The binder covers a patch of helices and loops on the helicase C-terminal domain of TGBp1, the movement and silencing protein of White clover mosaic virus. This surface mixes aliphatic and aromatic side chains with polar and charged ones.

Target sequence: EITYRFGPNTCNLLNQAFQSNITSLVTQDNISFGSPYLVDPVGTILAFQPDTYLILCLHQAPFFKVSEVIGYQWPTVTLYLACKISEIPEEERHLLFIGLTRHTESLLILGPDAFDSSP

Starting minibinder, 94 residues: SGLSPEQRERRELSRQALRILDFAERQVVELIQSPRWRARVSPAGRRRAIRDARELFAEYKARAARGLSENEMAALFGEHRRRLKALIRRYRAQ

A model of the two together, with the target as the first chain:
């Protein structure tokens, strides 16, 4: 399976999360992880889990629900997650896929996966 | 179950705010114990930073548990985040 919409780092994330086999012909892709409390979002902000809506409202940060943005893309996207990518419930996995694929240049994931990353 | 809709909403807000603060506290302790911090801040300095950070979290958890409105909670979180970032910056810079 081949894509031109996002780069190899996003493909690797998707392949691991969805047991897929996507190869990218695009060479640039920037994915980073951070704490939703300590790291400010950048670009277009997306969320799909109700537990994340509260922190966004408390920070008065405008965001889109992922279900509202099917078919749209932006250069820079921040996606909020309430649980690790590996722990997303099956009924939410289509929303996860959409949320992970709305960027064209960079994606910042703010959620618990930040604990798994080294420095 | 005798809670008004508003009282139920505020209890739910407090519960969720406390979860966010608990998670954030773990992330801050992990940050202070990271290799970049170990390279710049002595063991004693890191212990003080963790102690001070935990005390700051405890203060704001206690306040978040008091049945605040959404606007009050947003102000509380903004204040806490500013003080926490300043504390982290201060210890990292020494």
């Amino acid at each position: 399976e081949i894509t031109y919409r996002f780069g190899p780092n996003t493909c690797n994330l998707l392949n691991q999360a969805f047991q897929s086999n996507i190869t990218s012909l695009v060479t640039q892709d920037n994915i980073s992880f951070g704490s939703p409390y300590l790291v400010d979002p950048v670009g277009t902000i997306l969320a799909f889990q109700p537990d994340t809506y509260l922190i966004l409202c408390l920070h008065q940060a405008p965001f889109f629900k992922v279900s509202e943005v099917i078919g749209y893309q932006w250069p820079t996207v921040t996606l909020y997650l309430a649980c690790k990518i590996s722990e997303i419930p099956e009924e939410e996995r289509h929303l996860l896929f959409i949320g992970l694929t709305r960027h064209t240049e960079s994606l910042l994931i703010l959620g618990p996966d930040a604990f798994d990353s080294s420095p | 179950s005798g809670l008004s809709p508003e009282q139920r909403e505020r209890r739910e807000l407090s519960r969720q705010a406390l979860r966010i603060l608990d998670f954030a506290e773990r992330q801050v302790v992990e940050l202070i114990q990271s290799p970049r911090w170990r390279a710049r801040v002595s063991p004693a300095g890191r212990r003080r930073a963790i102690r001070d950070a935990r005390e700051l979290f405890a203060e704001y958890k206690a306040r978040a548990a008091r049945g605040l409105s959404e606007n009050e909670m947003a102000a509380l979180f903004g204040e806490h985040r500013r003080r926490l970032k300043a504390l982290i910056r201060r210890y990292r810079a020494q």

None of these binders has been made or assayed, so all structures and outcomes are computed predictions. Each design mutates the reference, meaning the best binder so far, and is compared with it. Residues belong to the binder unless marked as the target's.

## Design 1: I88L

Problem: I88 sits in helix 4, and its contacts are uncertain because the starting binder cannot be placed reliably on the target. Does I88L leave predicted affinity intact?

Solution: No, predicted affinity actually increases. L88 rests against target L38. Leucine branches farther from the backbone than isoleucine, which may suit both the helix and this contact. This design becomes the reference.

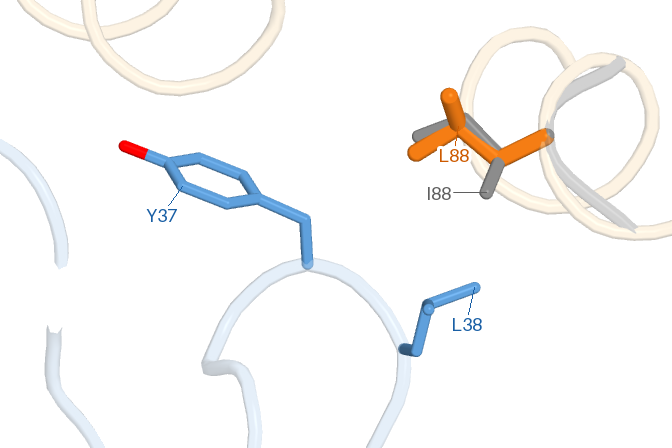
I88L near target Y37 and L38, with the old binder laid onto the new pose (old side chain gray, new orange, target residues blue). Throughout, dashed lines are the polar contacts of just the one model drawn; the description keeps to bonds found in a majority of the models.

## Design 2: R36V and R81H

Problem: R36 in helix 2 grazes target A114, F115 and S117 through P119. R81 in helix 4 forms a salt bridge with target D40 and touches target H59. Quick sanity check on R36V with R81H: gain, loss, or wash?

Solution: A predicted wash, so the reference stays. V36 meets target S117 and S118, while H81 keeps target H59 and hydrogen-bonds to target D40. That bond may stand in for the salt bridge.

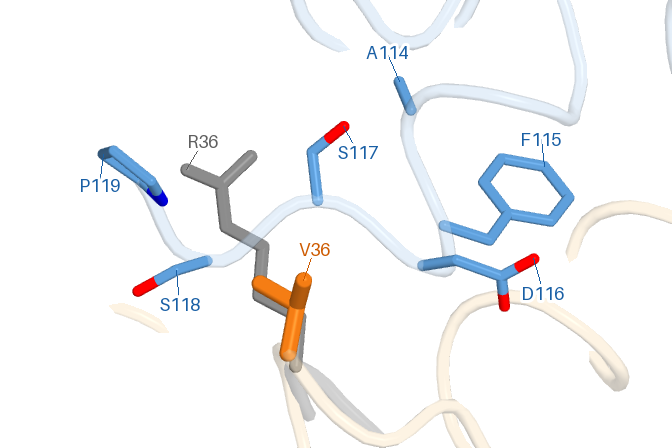
R36V beside target A114 through P119.

## Design 3: R92L

Problem: R92 in helix 4 only brushes target L38. Does the R92L variant retain less predicted affinity than the reference?

Solution: No, it is predicted to hold far more. L92 settles against target L38, probably a better partner for leucine than for charged arginine. Elsewhere, N71 gains a hydrogen bond to target Q60, and R81 bonds to the backbone of target P36 and V39 while leaving target H59. R92L joins I88L in the reference.

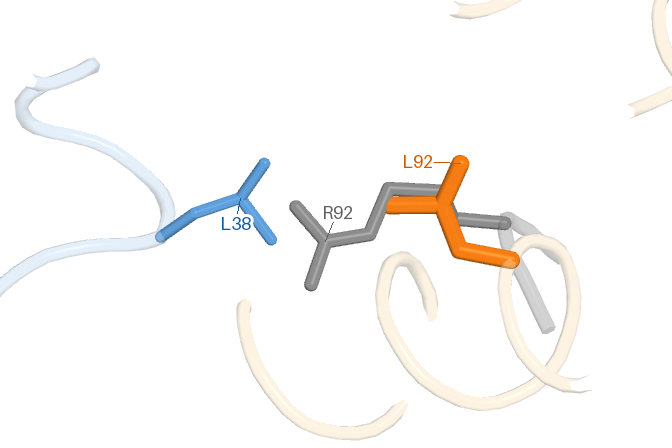
R92L beside target L38.

## Design 4: L31E

Problem: L31 in helix 1 lies against target F115. Does L31E leave predicted affinity intact?

Solution: Yes, modelled affinity is about the same. E31 still touches target F115 and adds a hydrogen bond to target S35, perhaps offsetting the loss of hydrophobic surface. The reference keeps L31.

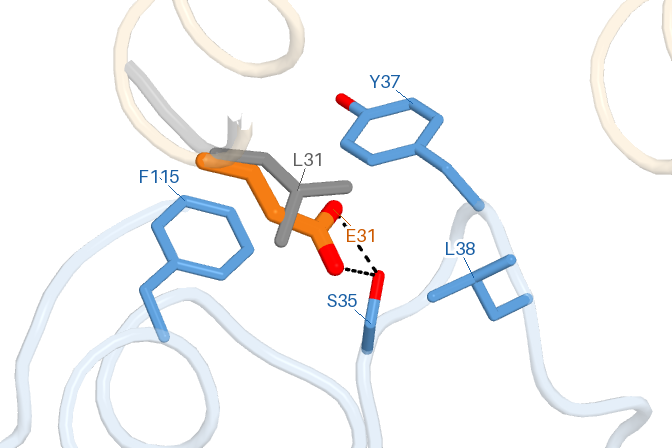
L31E with target S35, Y37, L38 and F115.

## Design 5: L31M and F77Q

Problem: L31 touches target F115, and F77 in helix 4 leans on target L58 and H59. Quick check on L31M with F77Q: gain, loss, or wash?

Solution: A large predicted loss, and neither mutation is kept. The binder no longer has a reliable placement, so new contacts cannot be read. Since position 31 tolerates glutamate, losing the ring of F77 is the likelier cause, though neither mutation is tried alone.

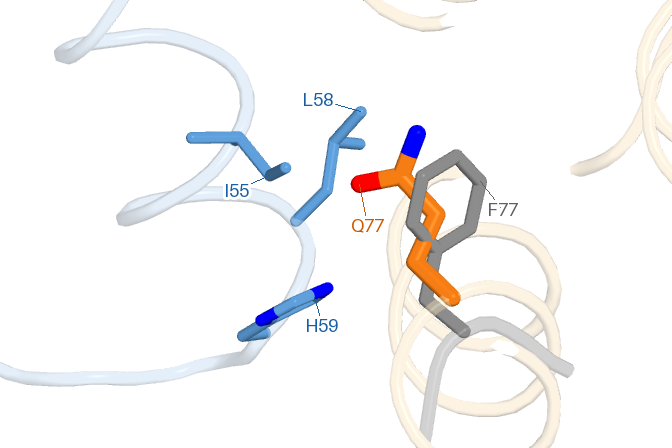
F77Q with target I55, L58 and H59.

## Design 6: Q16F

Problem: Q16 in helix 1 rests on target L54. Does the Q16F variant retain less predicted affinity than the reference?

Solution: Yes, far less is predicted, and Q16 stays. F16 contacts target C57 instead. R19 loses its salt bridge to target D51, I20 leaves target I55, and F23 leaves target A82. The bulky ring seems to displace helix 1.

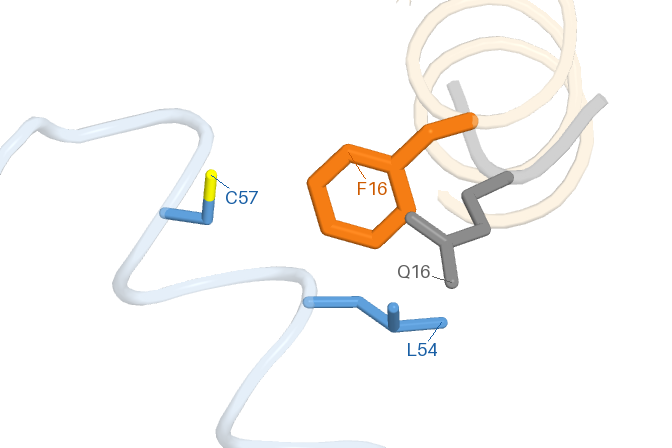
Q16F with target L54 and C57.

## Design 7: A24Q and L31E

Problem: In helix 1, A24 touches target Y37 and L31 touches target F115. Do A24Q and L31E together leave predicted affinity intact?

Solution: Not quite: predicted affinity rises slightly. Q24 stays against target Y37, and E31 keeps target F115 while hydrogen-bonding to target S35. L31E alone is neutral, so the longer side chain at 24, or the pairing, may supply the edge. Both mutations enter the reference.

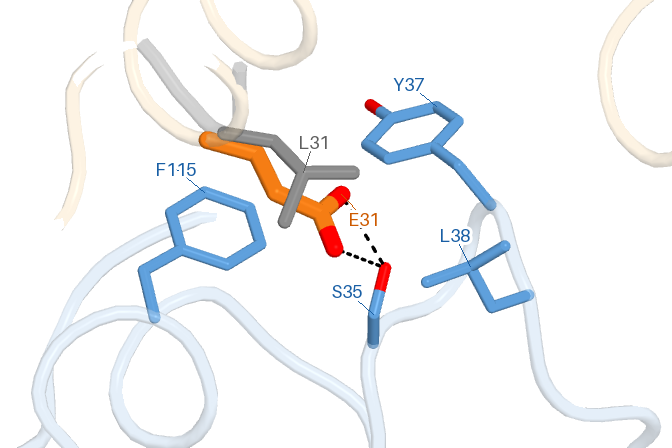
L31E among target S35, Y37, L38 and F115.

## Design 8: I20A and R36V

Problem: I20 in helix 1 nestles against target L54, I55 and L58, while R36 skims target A114, F115 and S117. Are I20A and R36V together a gain, a loss, or a wash?

Solution: A computed wash, and neither is kept. A20 reaches only target L54, and V36 touches target S117. New contacts from R19, F23 and Q24 to target L54, D51 and I55, respectively, may compensate for the smaller side chain.

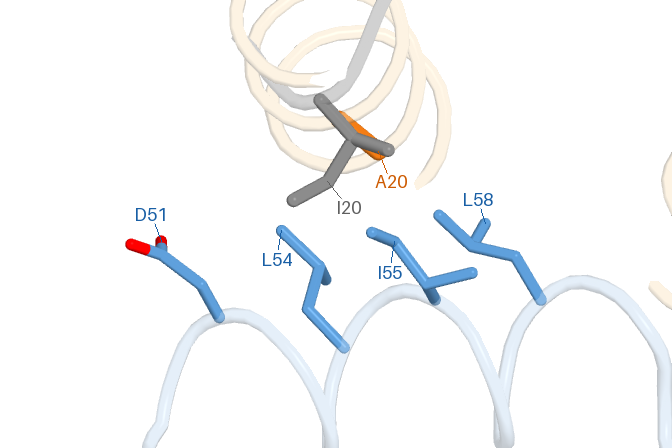
I20A with target D51, L54, I55 and L58.

## Design 9: E31L

Problem: E31 hydrogen-bonds to target S35 and touches target F115. Does the E31L variant, which still carries Q24, retain less predicted affinity than the reference?

Solution: No, it is expected to retain about the same. L31 lies against target Y37 and F115, while L84 leaves target Y37. As in design 4, the two side chains appear interchangeable. The reference keeps E31.

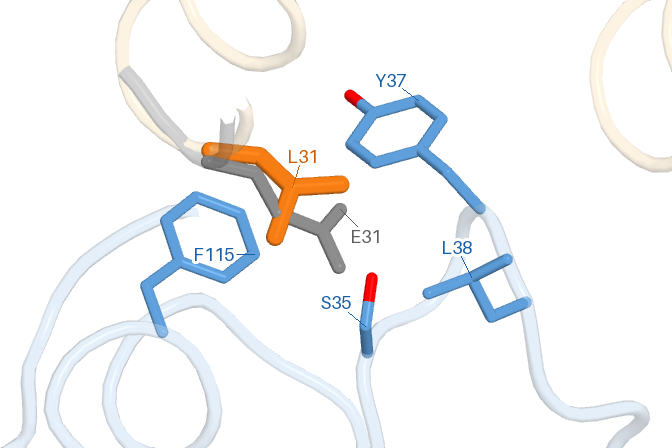
E31L with target S35, Y37, L38 and F115.

## Design 10: Q16L

Problem: Q16 contacts target L54. Does Q16L leave predicted affinity intact?

Solution: Yes, predicted affinity is essentially intact, and the reference stands. L16 keeps the contact with target L54. Set beside Q16F, this suggests that size and shape matter more here than polarity.

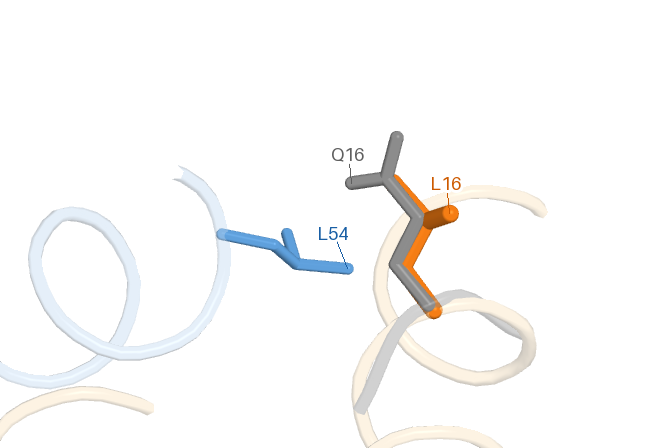
Q16L beside target L54.

## Design 11: I20W

Problem: I20 sits against target L54, I55 and L58. Quick sanity check on I20W: gain, loss, or wash?

Solution: A large predicted loss, so I20 stays. W20 lies on target D51, T52 and I55. The salt bridge from R19 to target D51 breaks, and F23 leaves target I55. Tryptophan probably crowds a site that has room for isoleucine or alanine.

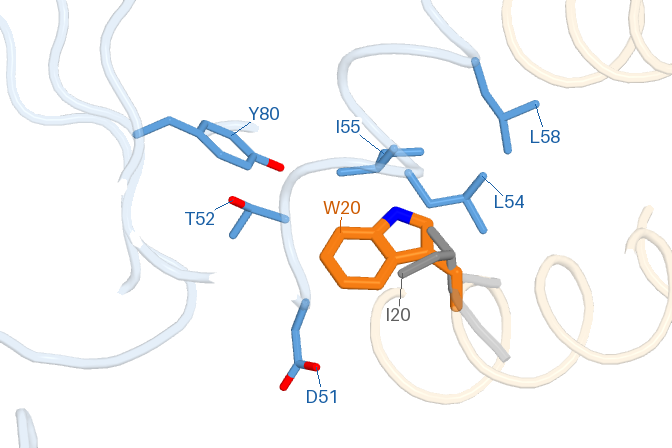
I20W with target D51, T52, L54, I55, L58 and Y80.

## Design 12: A17M and R81I

Problem: A17 in helix 1 just reaches target L58. R81 bonds to the backbone of target P36 and V39 and pairs with target D40. Does the variant with A17M and R81I retain less predicted affinity than the reference?

Solution: Yes, it is predicted to retain less, and both are dropped. M17 still only grazes target L58, while I81 touches target H59 and cannot form arginine's polar bonds. That is a plausible cause, but A17M may contribute, and the links from R19 to target D51 and N71 to target Q60 also vanish.

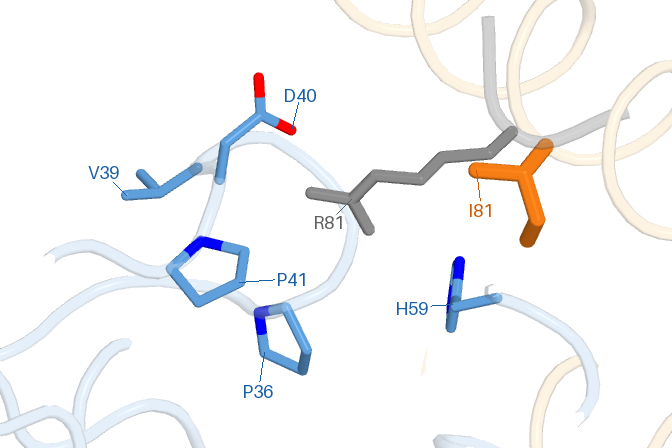
R81I with target P36, V39, D40, P41 and H59.

## Design 13: N71K

Problem: N71 in helix 4 hydrogen-bonds to target Q60. Does N71K leave predicted affinity intact?

Solution: Yes, computed affinity hardly moves. K71 makes only glancing contact with target Q60, suggesting that the hydrogen bond contributes little. The reference is unchanged.

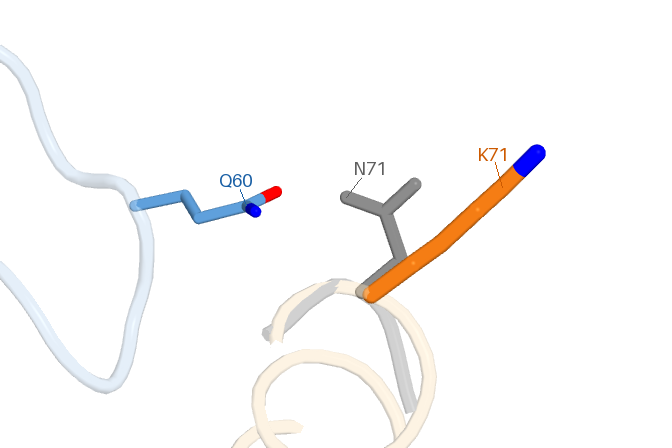
N71K beside target Q60.

## Design 14: R89E

Problem: R89 in helix 4 hydrogen-bonds to the backbone of target L38. Quick check on R89E: gain, loss, or wash?

Solution: A predicted wash, so R89 remains. E89 loses the bond and scarcely reaches target L38. The position may be exposed enough for water to accommodate either charge.

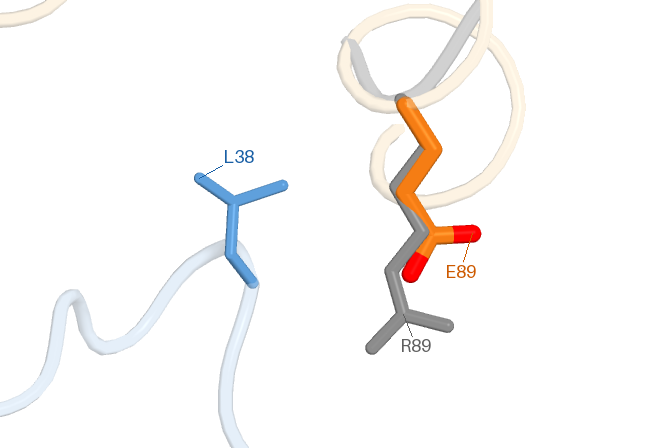
R89E beside target L38.

## Design 15: F23L

Problem: F23 in helix 1 presses on target I55 and A82. Does the F23L variant retain less predicted affinity than the reference?

Solution: No, modelled affinity is about the same, and F23 stays. L23 touches target D51 instead, and E30 gains a salt bridge to target K84, which may help balance the lost packing.

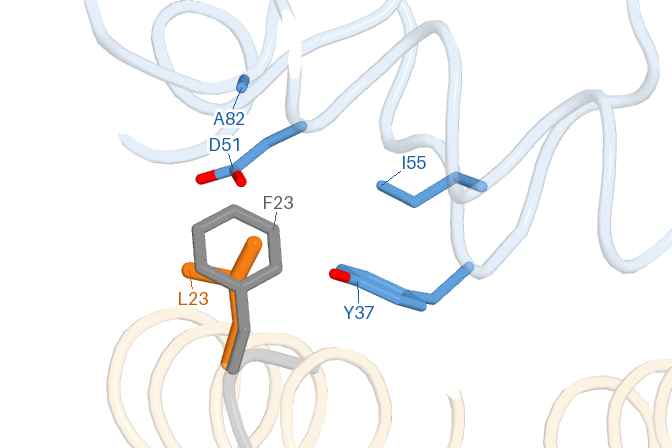
F23L with target Y37, D51, I55 and A82.

## Design 16: K85R

Problem: K85 in helix 4 lies along target L38 and forms a salt bridge with target D40. Does K85R leave predicted affinity intact?

Solution: Yes, predicted affinity holds. R85 makes both contacts, presumably because it too offers a long chain with a positive tip. The reference keeps K85.

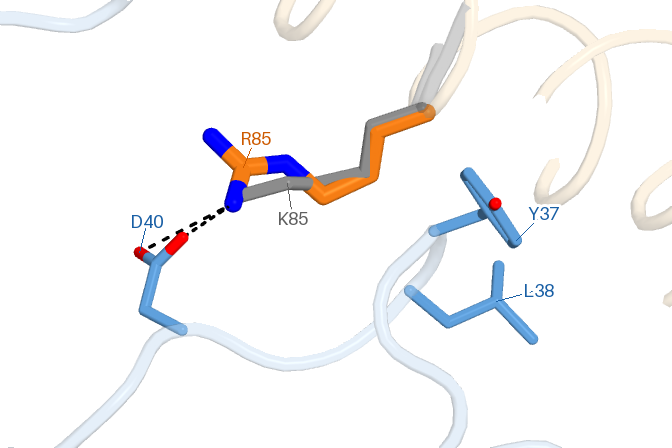
K85R with target Y37, L38 and D40.

## What the target wants

The best binder overall is design 7, which carries A24Q, L31E, I88L and R92L. It has a confidently modelled interface and is predicted to bind far better than the start.

Final sequence: SGLSPEQRERRELSRQALRILDFQERQVVEEIQSPRWRARVSPAGRRRAIRDARELFAEYKARAARGLSENEMAALFGEHRRRLKALLRRYLAQ

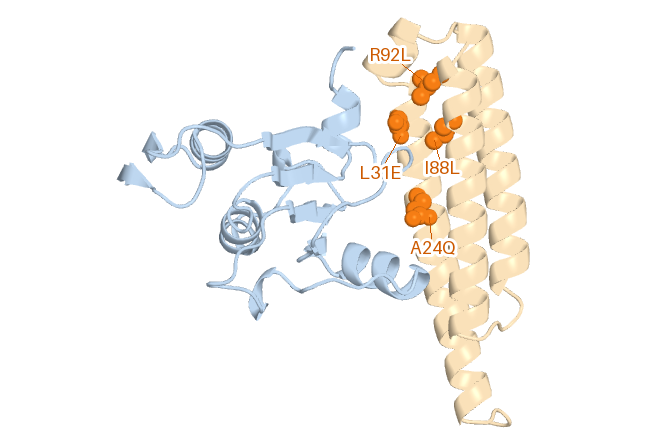
The final complex, with the target pale blue, the binder pale orange and side chains that differ from the start as orange spheres.

The predictions favor an interface carried by helices 1 and 4. The clearest preference is for leucines at 88 and 92, against target L38. Nearby, target D40 appears to suit a hydrogen-bond donor at 81 and a positive side chain at 85. The ring of F77 is probably worth keeping against target L58 and H59, although the evidence at 77 and 81 comes from paired mutations.

On helix 1, the predictions favor modest side chains at 16 and 20, facing the target helix that bears L54. Glutamine at 24 may help slightly against target Y37, and either leucine or glutamate serves at 31, beside target F115. Positions 23, 36, 71 and 89 tolerate the substitutions tried.

The predictions argue most clearly against large aromatic residues at 16 and 20. Both such mutations also cost the salt bridge from R19 to target D51, so its loss is a useful warning sign, though its own contribution is untested.